# Design review: an antibody Fv against aspartate 1-decarboxylase

The target is aspartate 1-decarboxylase, the enzyme that converts aspartate to β-alanine. The site spans strands and adjoining loops, mixing charged side chains with exposed hydrophobic ones.

Target sequence: MRIMLKSKIHRATVTEANVNYIGSITVDKVLMEKADILPGEKVMVVDNTNGNRLETYVLEGEENSGVICMNGGSAHLVNSGDLITLLAFEVTDEIKEPKKIIVDENNKFLKYL

Starting Fv: VH: EVQLVESGGGLVQPGGSLRLSCAASGFDFKLYDMHWVRQAPGKGLEWVGLIRAKTGKTIYDPKFQDRATISADNSKNTAYLQMNSLRAEDTAVYYCARSKALALLYWGQGTLVTVSS VL: DIQMTQSPSSLSASVGDRVTITCRASRDEEFFSNWYQQKPGKAPKVLIYYNDDLSEGVPSRFSGSGSGTDYTLTISSLQPEDFATYYCLQDFGYPYTFGQGTKVEIK

The two are predicted to dock like this:
Amino acid sequence: MRIMLKSKIHRATVTEANVNYIGSITVDKVLMEKADILPGEKVMVVDNTNGNRLETYVLEGEENSGVICMNGGSAHLVNSGDLITLLAFEVTDEIKEPKKIIVDENNKFLKYL
Amino acid sequence: EVQLVESGGGLVQPGGSLRLSCAASGFDFKLYDMHWVRQAPGKGLEWVGLIRAKTGKTIYDPKFQDRATISADNSKNTAYLQMNSLRAEDTAVYYCARSKALALLYWGQGTLVTVSS
Amino acid sequence: DIQMTQSPSSLSASVGDRVTITCRASRDEEFFSNWYQQKPGKAPKVLIYYNDDLSEGVPSRFSGSGSGTDYTLTISSLQPEDFATYYCLQDFGYPYTFGQGTKVEIK
């Protein structure tokens, strides 16, 4: 069994970072659907602005809000306004095409990669 | 129609400063990033930085970060580039550009800055 | 920073020729390349954005593609108005970086 890339949200902008919430990342529902990411799914967050990396789980955000909110401990590593990439993986031996998306500066779906 | 008009170019002495304006029209200015790009005579294009008009957030190419300041006045739909400690190498046409979904799709005609003794 | 190495730096071609210009990124980031045309004394004009999307009003003889670190602009049948300098741009991260340009001249 191999760990294979399943989903990628490329160059999203963090809209809020709240250290006082339970650790997670809140993501606009439309982006989750486009990238095949389910609520509670584990993701790696790569901060393209500062180079930090972390793992967390996804909470569903309001549809079409553009929300990308770092919650809890993740907010210590990733600041509001940073560019991030979200990666999701699956355990599989199949070669499948991952769902990779890029978003605009307002976190609206732009294009499949 | 999106229009971007740069102004404020001209002759500047070494060690001096420039302050360029980019007057924008035909779109809701505060919703977009405004970029500055320059081109020395006979040379390629060089990205200087951007401002996100909604938040005032700026990002610069590190080579300019110590001496460039990008700002915006949302009430005037205008972005500005201030550069200090100018040298001959800063002689260039300075363009402003507006991104749409990251890509630099709309460009002004540019304003020439000449740095000469 | 991501460097974009554009090749060739110049080329000579005849009307009707197929022209291919490449950009190679210093890292494989699976990003978009954008392509610009610039004529002397004029601002750059976008031809292609997001690798392969044709900008409004750009003739269909222009096309773009990209894979891994390699991105291309193709002009299928060169026209007299296509003699210009062409630039690629990566915009997936900051700072934005341009290729050094390719001058297309009449043979």
């Amino acid at each position: 069994m191999r760990i294979m890339l399943k989903s990628k949200i490329h160059r999203a902008t963090v809209t809020e970072a709240n250290v006082n919430y339970i650790g997670s990342i809140t993501v606009d529902k439309v982006l989750m659907e486009k990238a095949d990411i389910l609520p509670g799914e584990k993701v790696m967050v790569v901060d393209n602005t500062n180079g930090n990396r972390l793992e967390t789980y996804v909470l569903e955000g309001e549809e079409n809000s553009g929300v990308i909110c770092m919650n809890g401990g993740s907010a210590h590593l990733v600041n509001s306004g940073d560019l991030i990439t979200l990666l999701a993986f699956e355990v599989t031996d199949e070669i499948k095409e991952p769902k990779k998306i890029i978003v605009d500066e307002n976190n609206k779906f732009l294009k499949y990669l | 129609e999106v229009q971007l008009v740069e102004s404020g170019g001209g002759l500047v002495q070494p060690g001096g400063s420039l302050r360029l304006s980019c007057a924008a029209s035909g779109f809701d200015f505060k919703l977009y990033d405004m970029h500055w790009v320059r081109q020395a005579p006979g040379k390629g294009l060089e990205w200087v930085g951007l401002i996100r008009a909604k938040t005032g957030k700026t990002i610069y190419d590190p080579k300019f970060q110590d001496r460039a300041t990008i700002s915006a006045d949302n009430s005037k739909n205008t972005a500005y580039l201030q550069m200090n400690s100018l040298r001959a190498e800063d002689t260039a046409v300075y363009y402003c550009a507006r991104s749409k979904a990251l890509a630099l799709l709309y460009w002004g005609q540019g304003t020439l800055v000449t740095v000469s003794s | 920073d991501i460097q974009m190495t554009q090749s060739p730096s110049s080329l000579s071609a005849s009307v009707g020729d197929r022209v291919t210009i490449t950009c190679r990124a210093s890292r494989d980031e699976e990003f978009f390349s954008n392509w610009y045309q610039q004529k002397p004394g004029k601002a750059p004009k976008v031809l292609i954005y997001y690798n392969d999307d044709l900008s409004e009003g750009v003739p269909s003889r222009f096309s773009g593609s990209g894979s891994g670190t390699d991105y291309t602009l193709t002009i299928s049948s060169l026209q007299p108005e296509d003699f210009a300098t062409y630039y690629c741009l990566q915009d997936f991260g900051y700072p934005y970086t341009f290729g050094q340009g390719t001058k297309v001249e009449i043979k």

Every structure and binding effect here comes from computational prediction, not measurement. Numbering is sequential along each chain, and binder residues are marked heavy or light.

Initially, the third heavy-chain loop lies against target I102, D104, E105 and L110, while acidic light-chain residues pair with target K8, R11, K100 and K111. Each step modifies the best design so far, called the template, and is compared with it.

## Step 1: light S55A

Light S55, in CDR-L2, makes no lasting contact with the target. The S55A variant is predicted to keep its affinity, and the template stays. Alanine makes no lasting contact either, so the position probably matters little.

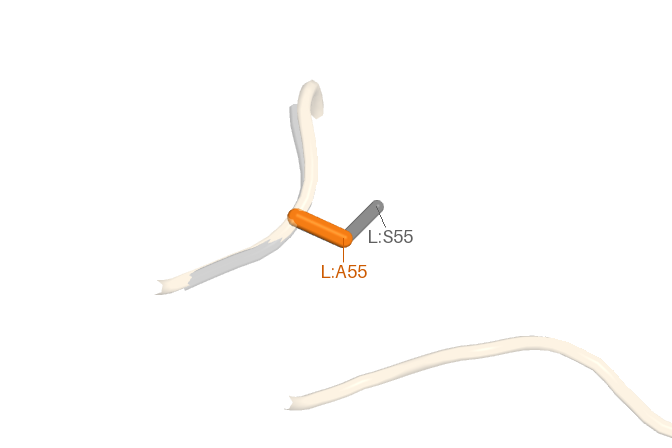
Light S55A is shown with the old side chain gray and the new orange; target residues, blue in close-ups, are too distant to appear. The close-ups each come from a single predicted structure, whose polar contacts are dashed; the description keeps to bonds found in a majority of the models.

## Step 2: heavy R52I and light G93A

Heavy R52 grazes target T13 and E105, and light G93 grazes target R11. With these replacements, the binder is expected to hold the target less firmly, and the pair is dropped. The variant cannot be placed reliably on the target, so contacts offer no explanation.

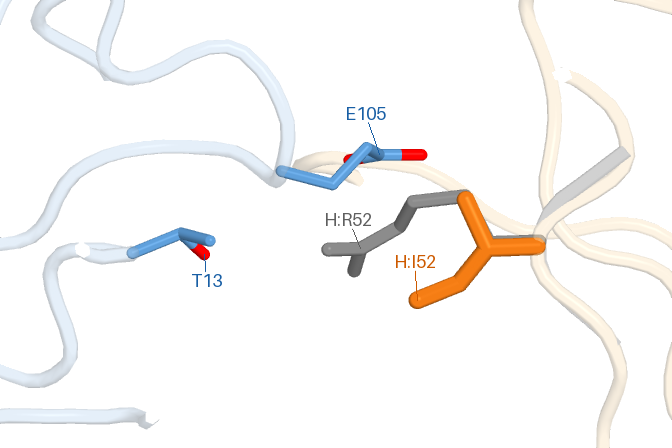
Heavy R52I is overlaid on the earlier pose beside target T13 and E105.

## Step 3: heavy K57F and light D53N

Heavy K57 skims target S80, G81 and D82, while light D53 forms a salt bridge with target K111. In this variant, predicted recognition is poorer than in the template, which stands. No dependable structure emerges. Losing the charge pair or placing a ring beside a polar patch could each be responsible.

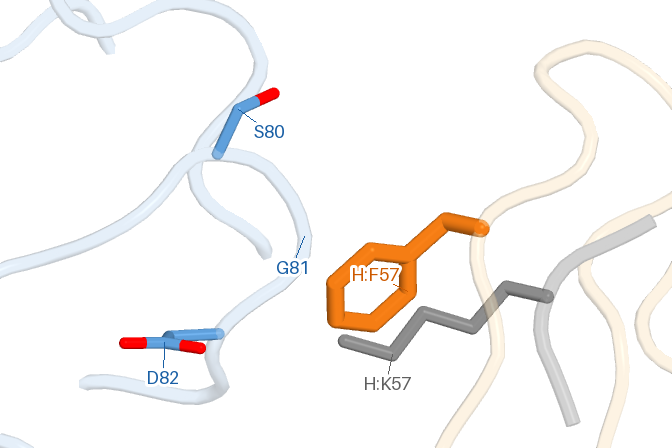
Heavy K57F appears with target S80, G81 and D82.

## Step 4: heavy L102I and light Y94L

Heavy L102 rests on target I102, and its backbone hydrogen-bonds to target E105. Light Y94 lies against target L83. The variant roughly keeps its computed affinity and is not adopted.

Both new side chains meet target R11, and light L94 also reaches target N48. Heavy R52 engages target T13, while light D91 loses its salt bridge to target R11. Gains and losses plausibly cancel.

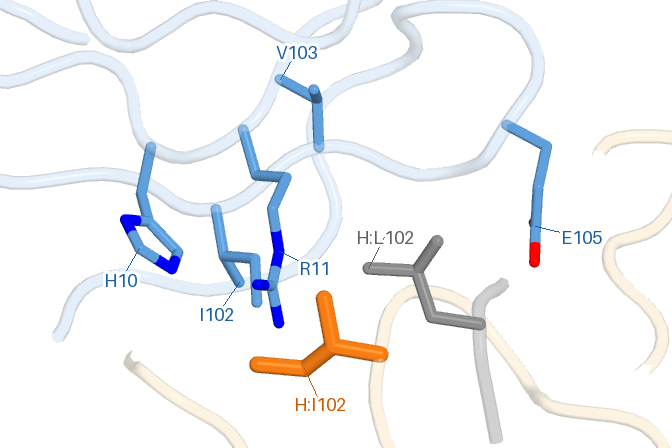
Heavy L102I is shown among target H10, R11, I102, V103 and E105.

## Step 5: light D91N

Light D91, in CDR-L3, holds target R11 through a salt bridge and a backbone hydrogen bond. With D91N, the binder is predicted to hold the target more firmly, and this becomes the template.

Asparagine, similar in shape but neutral, keeps only the backbone bond. Meanwhile heavy L102 takes over from heavy A101 against target D104 and L110. The charge pair appears dispensable, perhaps because partly burying a carboxylate costs more than the pairing returns.

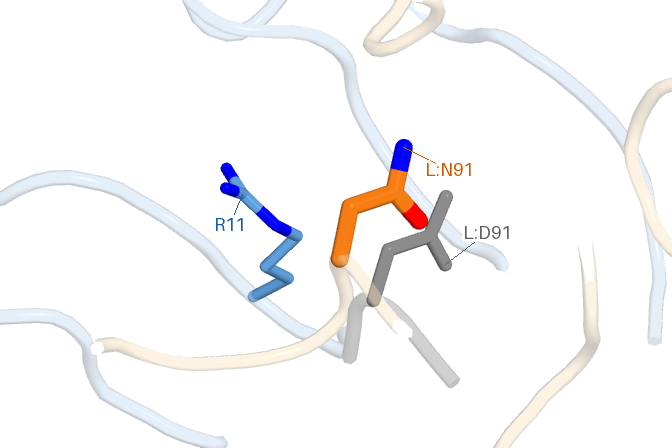
Light D91N is shown beside target R11.

## Step 6: heavy A101H and heavy L102W

Heavy A101 now only brushes target D104, E105 and L110, whereas heavy L102 nestles against these and target R11. In the double variant, modelled recognition is poorer than in the template, so neither replacement is kept. Its placement is uncertain, but two bulky rings may overfill the space that alanine and leucine occupy.

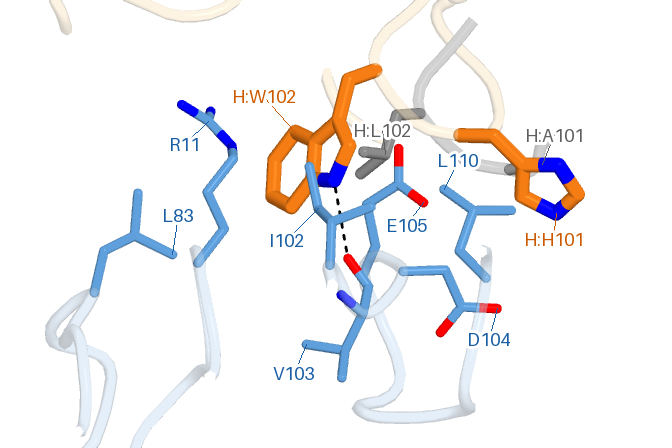
Heavy A101H and L102W appear with target residues including R11, D104, E105 and L110.

## Step 7: heavy K100E

Heavy K100, in CDR-H3, has only glancing contact with target E105. The K100E variant gains predicted affinity and becomes the template.

Glutamate is equally marginal there, so local contacts do not explain the gain. Elsewhere, heavy L102 adds target I102, light F32 adds target H10 and light F92 adds target N48, although light D52 loses its salt bridge to target K111. The charge reversal may act indirectly, by changing how the loops settle.

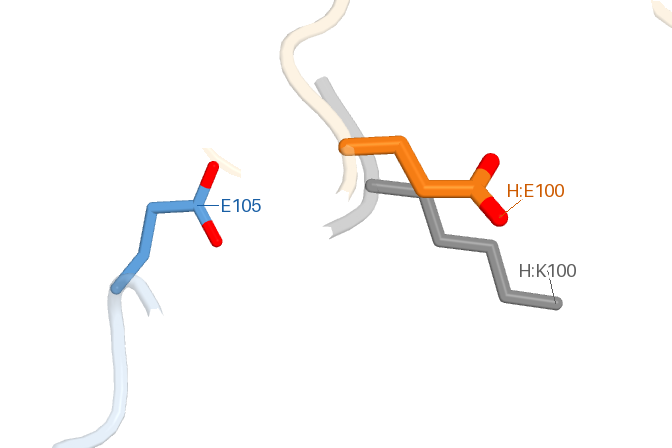
Heavy K100E is shown near target E105.

## Step 8: heavy R52I and light F32D

In this template, heavy R52 hydrogen-bonds to target N106 and the backbone of target E105. Light F32 covers target H10, I102 and L113. With both replacements, the binder is modelled as holding the target less firmly, and the template is unchanged.

Heavy I52 touches target G81 instead, and light D32 hydrogen-bonds to target H10 and pairs with target R11. Heavy L102 leaves target I102 and L110. The new contacts probably fail to repay the lost hydrophobic cover and arginine hydrogen bonds.

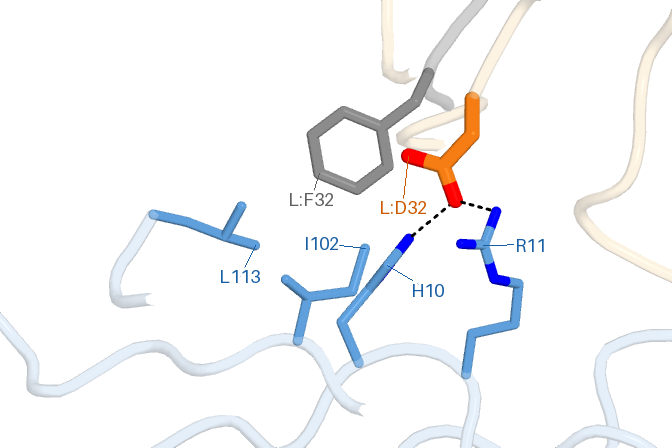
Light F32D appears with target H10, R11, I102 and L113.

## Step 9: heavy K57R and light F92W

Heavy K57 lies at the fringe of target S80 and G81, and light F92 sits against target H10 and N48. Predicted recognition in this variant about equals that of the template, which is retained.

Arginine settles onto its two neighbours and bonds to the target S80 backbone, while tryptophan covers the same residues as phenylalanine. The larger side chains seem to add little overall.

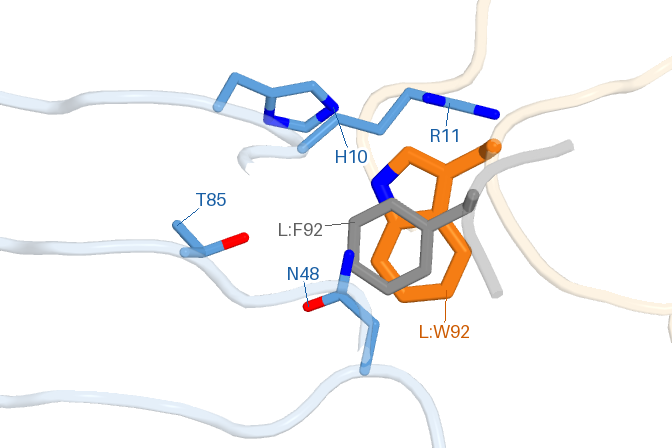
Light F92W is shown with target H10, R11, N48 and T85.

## Step 10: heavy L102Q and light E30S

Heavy L102 fits among target R11, I102, D104, E105 and L110, and light E30 forms salt bridges with target K8 and K100. The variant loses predicted affinity and is set aside.

Glutamine hydrogen-bonds to target R11 and the target V103 backbone but gives up the hydrophobic partners. Serine scarcely reaches target K8. Lost packing, lost charge pairing or both could account for the decline.

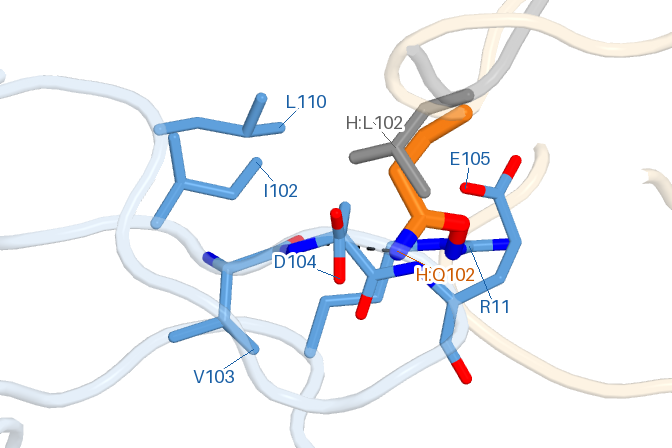
Heavy L102Q appears among target R11, I102, V103, D104, E105 and L110.

## Step 11: light F32V and light G93A

Light F32 contacts target H10, I102 and L113, while light G93 hardly meets target N48 and L83. With F32V and G93A, the binder is expected to hold the target more firmly, and both enter the template.

Valine retains target I102, alanine rests on target N48, and the light Y94 backbone gains a hydrogen bond to target T49. A small hydrophobic residue apparently suffices at light 32, and alanine may steady CDR-L3, but their contributions cannot be separated.

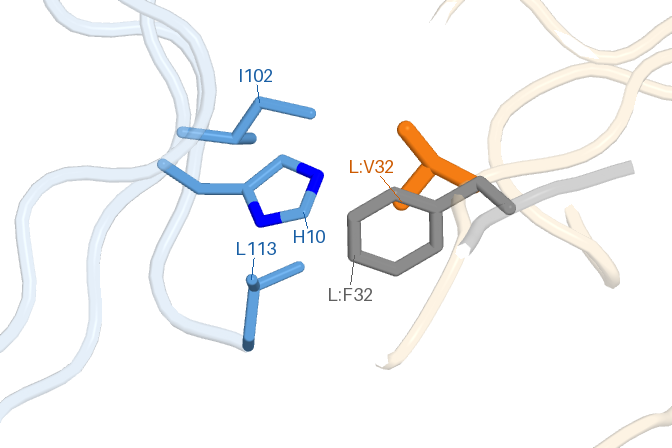
Light F32V is shown with target H10, I102 and L113.

## Step 12: light D52E and light F92L

Light D52 only brushes target K111. Light F92 lies against target H10 and N48, with a backbone bond to the latter. Computed recognition in this variant is level with the template, so neither replacement is carried forward.

Glutamate finds no stable partner, while leucine preserves the ring's contacts and adds target R11. This suggests that light 92 need not be aromatic.

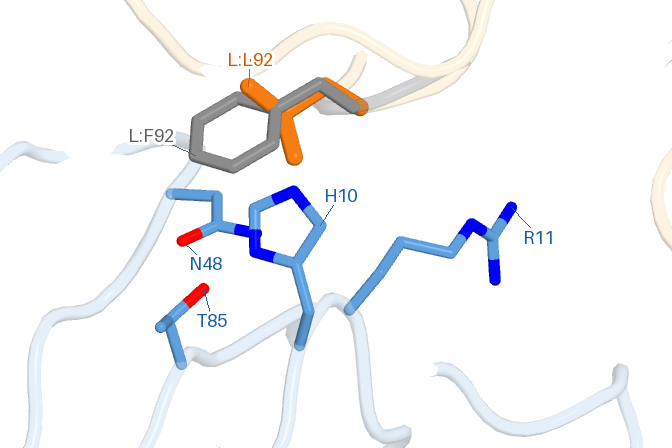
Light F92L appears beside target H10, R11, N48 and T85.

## Step 13: heavy L102R and light R27K

Heavy L102 still lies between target R11, I102, D104, E105 and L110, and light R27 hydrogen-bonds to the target N48 backbone. The variant is predicted to lose a great deal of affinity and is rejected.

Heavy R102 bonds to the backbones of target R11 and V103 but abandons target I102 and L110, and light K27 disengages. Light N91 and F92 also lose their backbone bonds to the target. A long cation near target R11 may disturb the neighbouring light-chain contacts, though the lysine could contribute too.

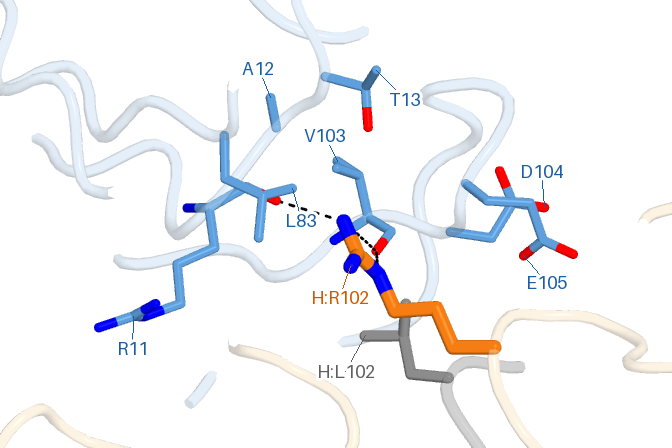
Heavy L102R is shown with target residues including R11, V103, D104 and E105.

## Step 14: heavy L31M and light Y50F

Heavy L31 grazes target N106, and light Y50 leans on target L110 and K111. With these replacements, the binder is predicted to hold the target about as firmly, and the template stays. Methionine remains peripheral, while phenylalanine keeps the tyrosine's partners and adds target I102. The tyrosine hydroxyl therefore seems unimportant.

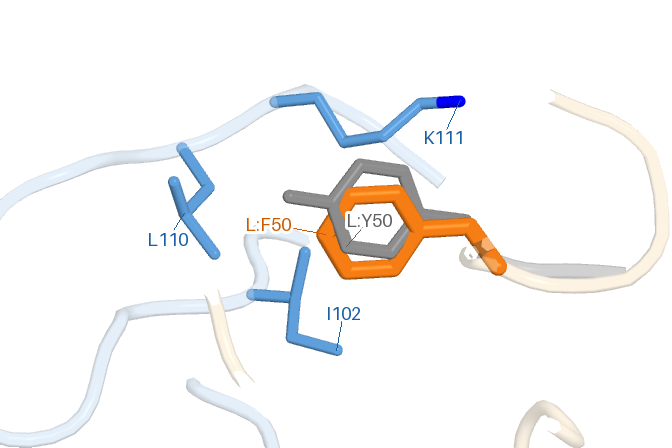
Light Y50F appears with target I102, L110 and K111.

## Step 15: light Y50T and light Y96F

Light Y50 contacts target L110 and K111, and light Y96 hydrogen-bonds to target R11. In this variant, predicted recognition improves over the template, and both replacements are kept.

Light T50 makes a backbone hydrogen bond to target K111, and light F96 lies against target L83. Light D52 regains its salt bridge with target K111, and light E30 adds a backbone bond to target H10. The smaller threonine may let CDR-L2 approach the lysine while phenylalanine suits the nonpolar leucine, but neither is tested alone.

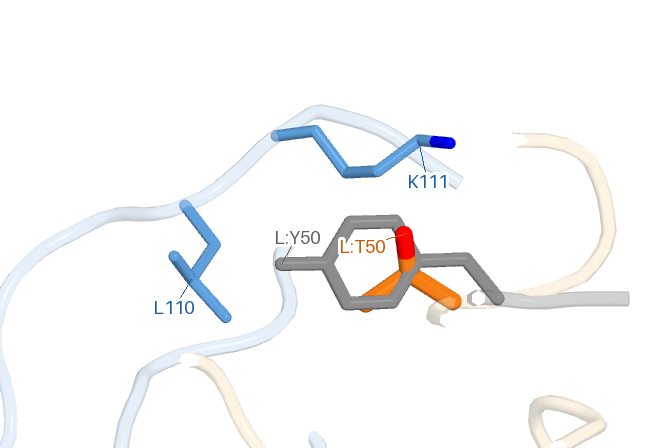
Light Y50T is shown beside target L110 and K111.

## The resulting design

The best design carries heavy K100E and light F32V, Y50T, D91N, G93A and Y96F. Its predicted binding is far better than that of the starting Fv, and its interface is modelled with confidence.

Final Fv: VH: EVQLVESGGGLVQPGGSLRLSCAASGFDFKLYDMHWVRQAPGKGLEWVGLIRAKTGKTIYDPKFQDRATISADNSKNTAYLQMNSLRAEDTAVYYCARSEALALLYWGQGTLVTVSS VL: DIQMTQSPSSLSASVGDRVTITCRASRDEEFVSNWYQQKPGKAPKVLIYTNDDLSEGVPSRFSGSGSGTDYTLTISSLQPEDFATYYCLQNFAYPFTFGQGTKVEIK

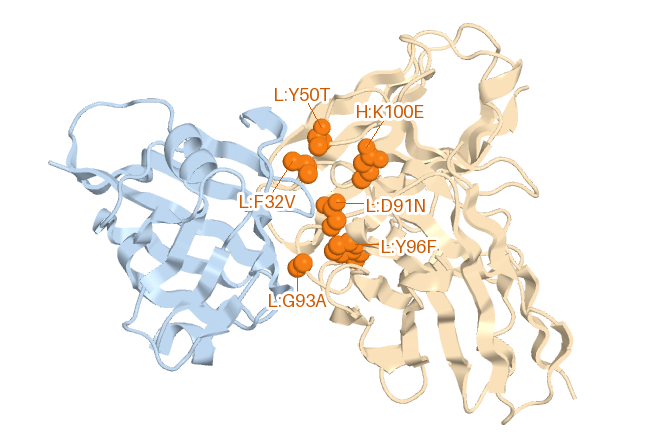
The whole final complex shows the target pale blue, the binder pale orange and the changed side chains as orange spheres.

## What this target wants

The predictions favor an aliphatic side chain at heavy 102, where leucine covers target I102 and L110 while the CDR-H3 backbone and heavy S99 hydrogen-bond to target E105. They prefer glutamate to lysine at heavy 100 and asparagine to aspartate at light 91, the only gains traced to single replacements.

On the light chain, the favored design keeps acids at 30, 52 and 53, facing target K8, K100 and K111. It combines compact residues at light 32, 50 and 93 with hydrophobic ones at light 92, 94 and 96, the latter covering target H10, N48 and L83.

The predictions disfavor variants with tryptophan, glutamine or arginine at heavy 102, isoleucine at heavy 52, aspartate at light 32, or a neutral residue at light 30 or 53. Each comes paired with another replacement, so these cautions are provisional. New hydrogen bonds or salt bridges appear to be a poor trade when they cost hydrophobic contact with target I102 and L110.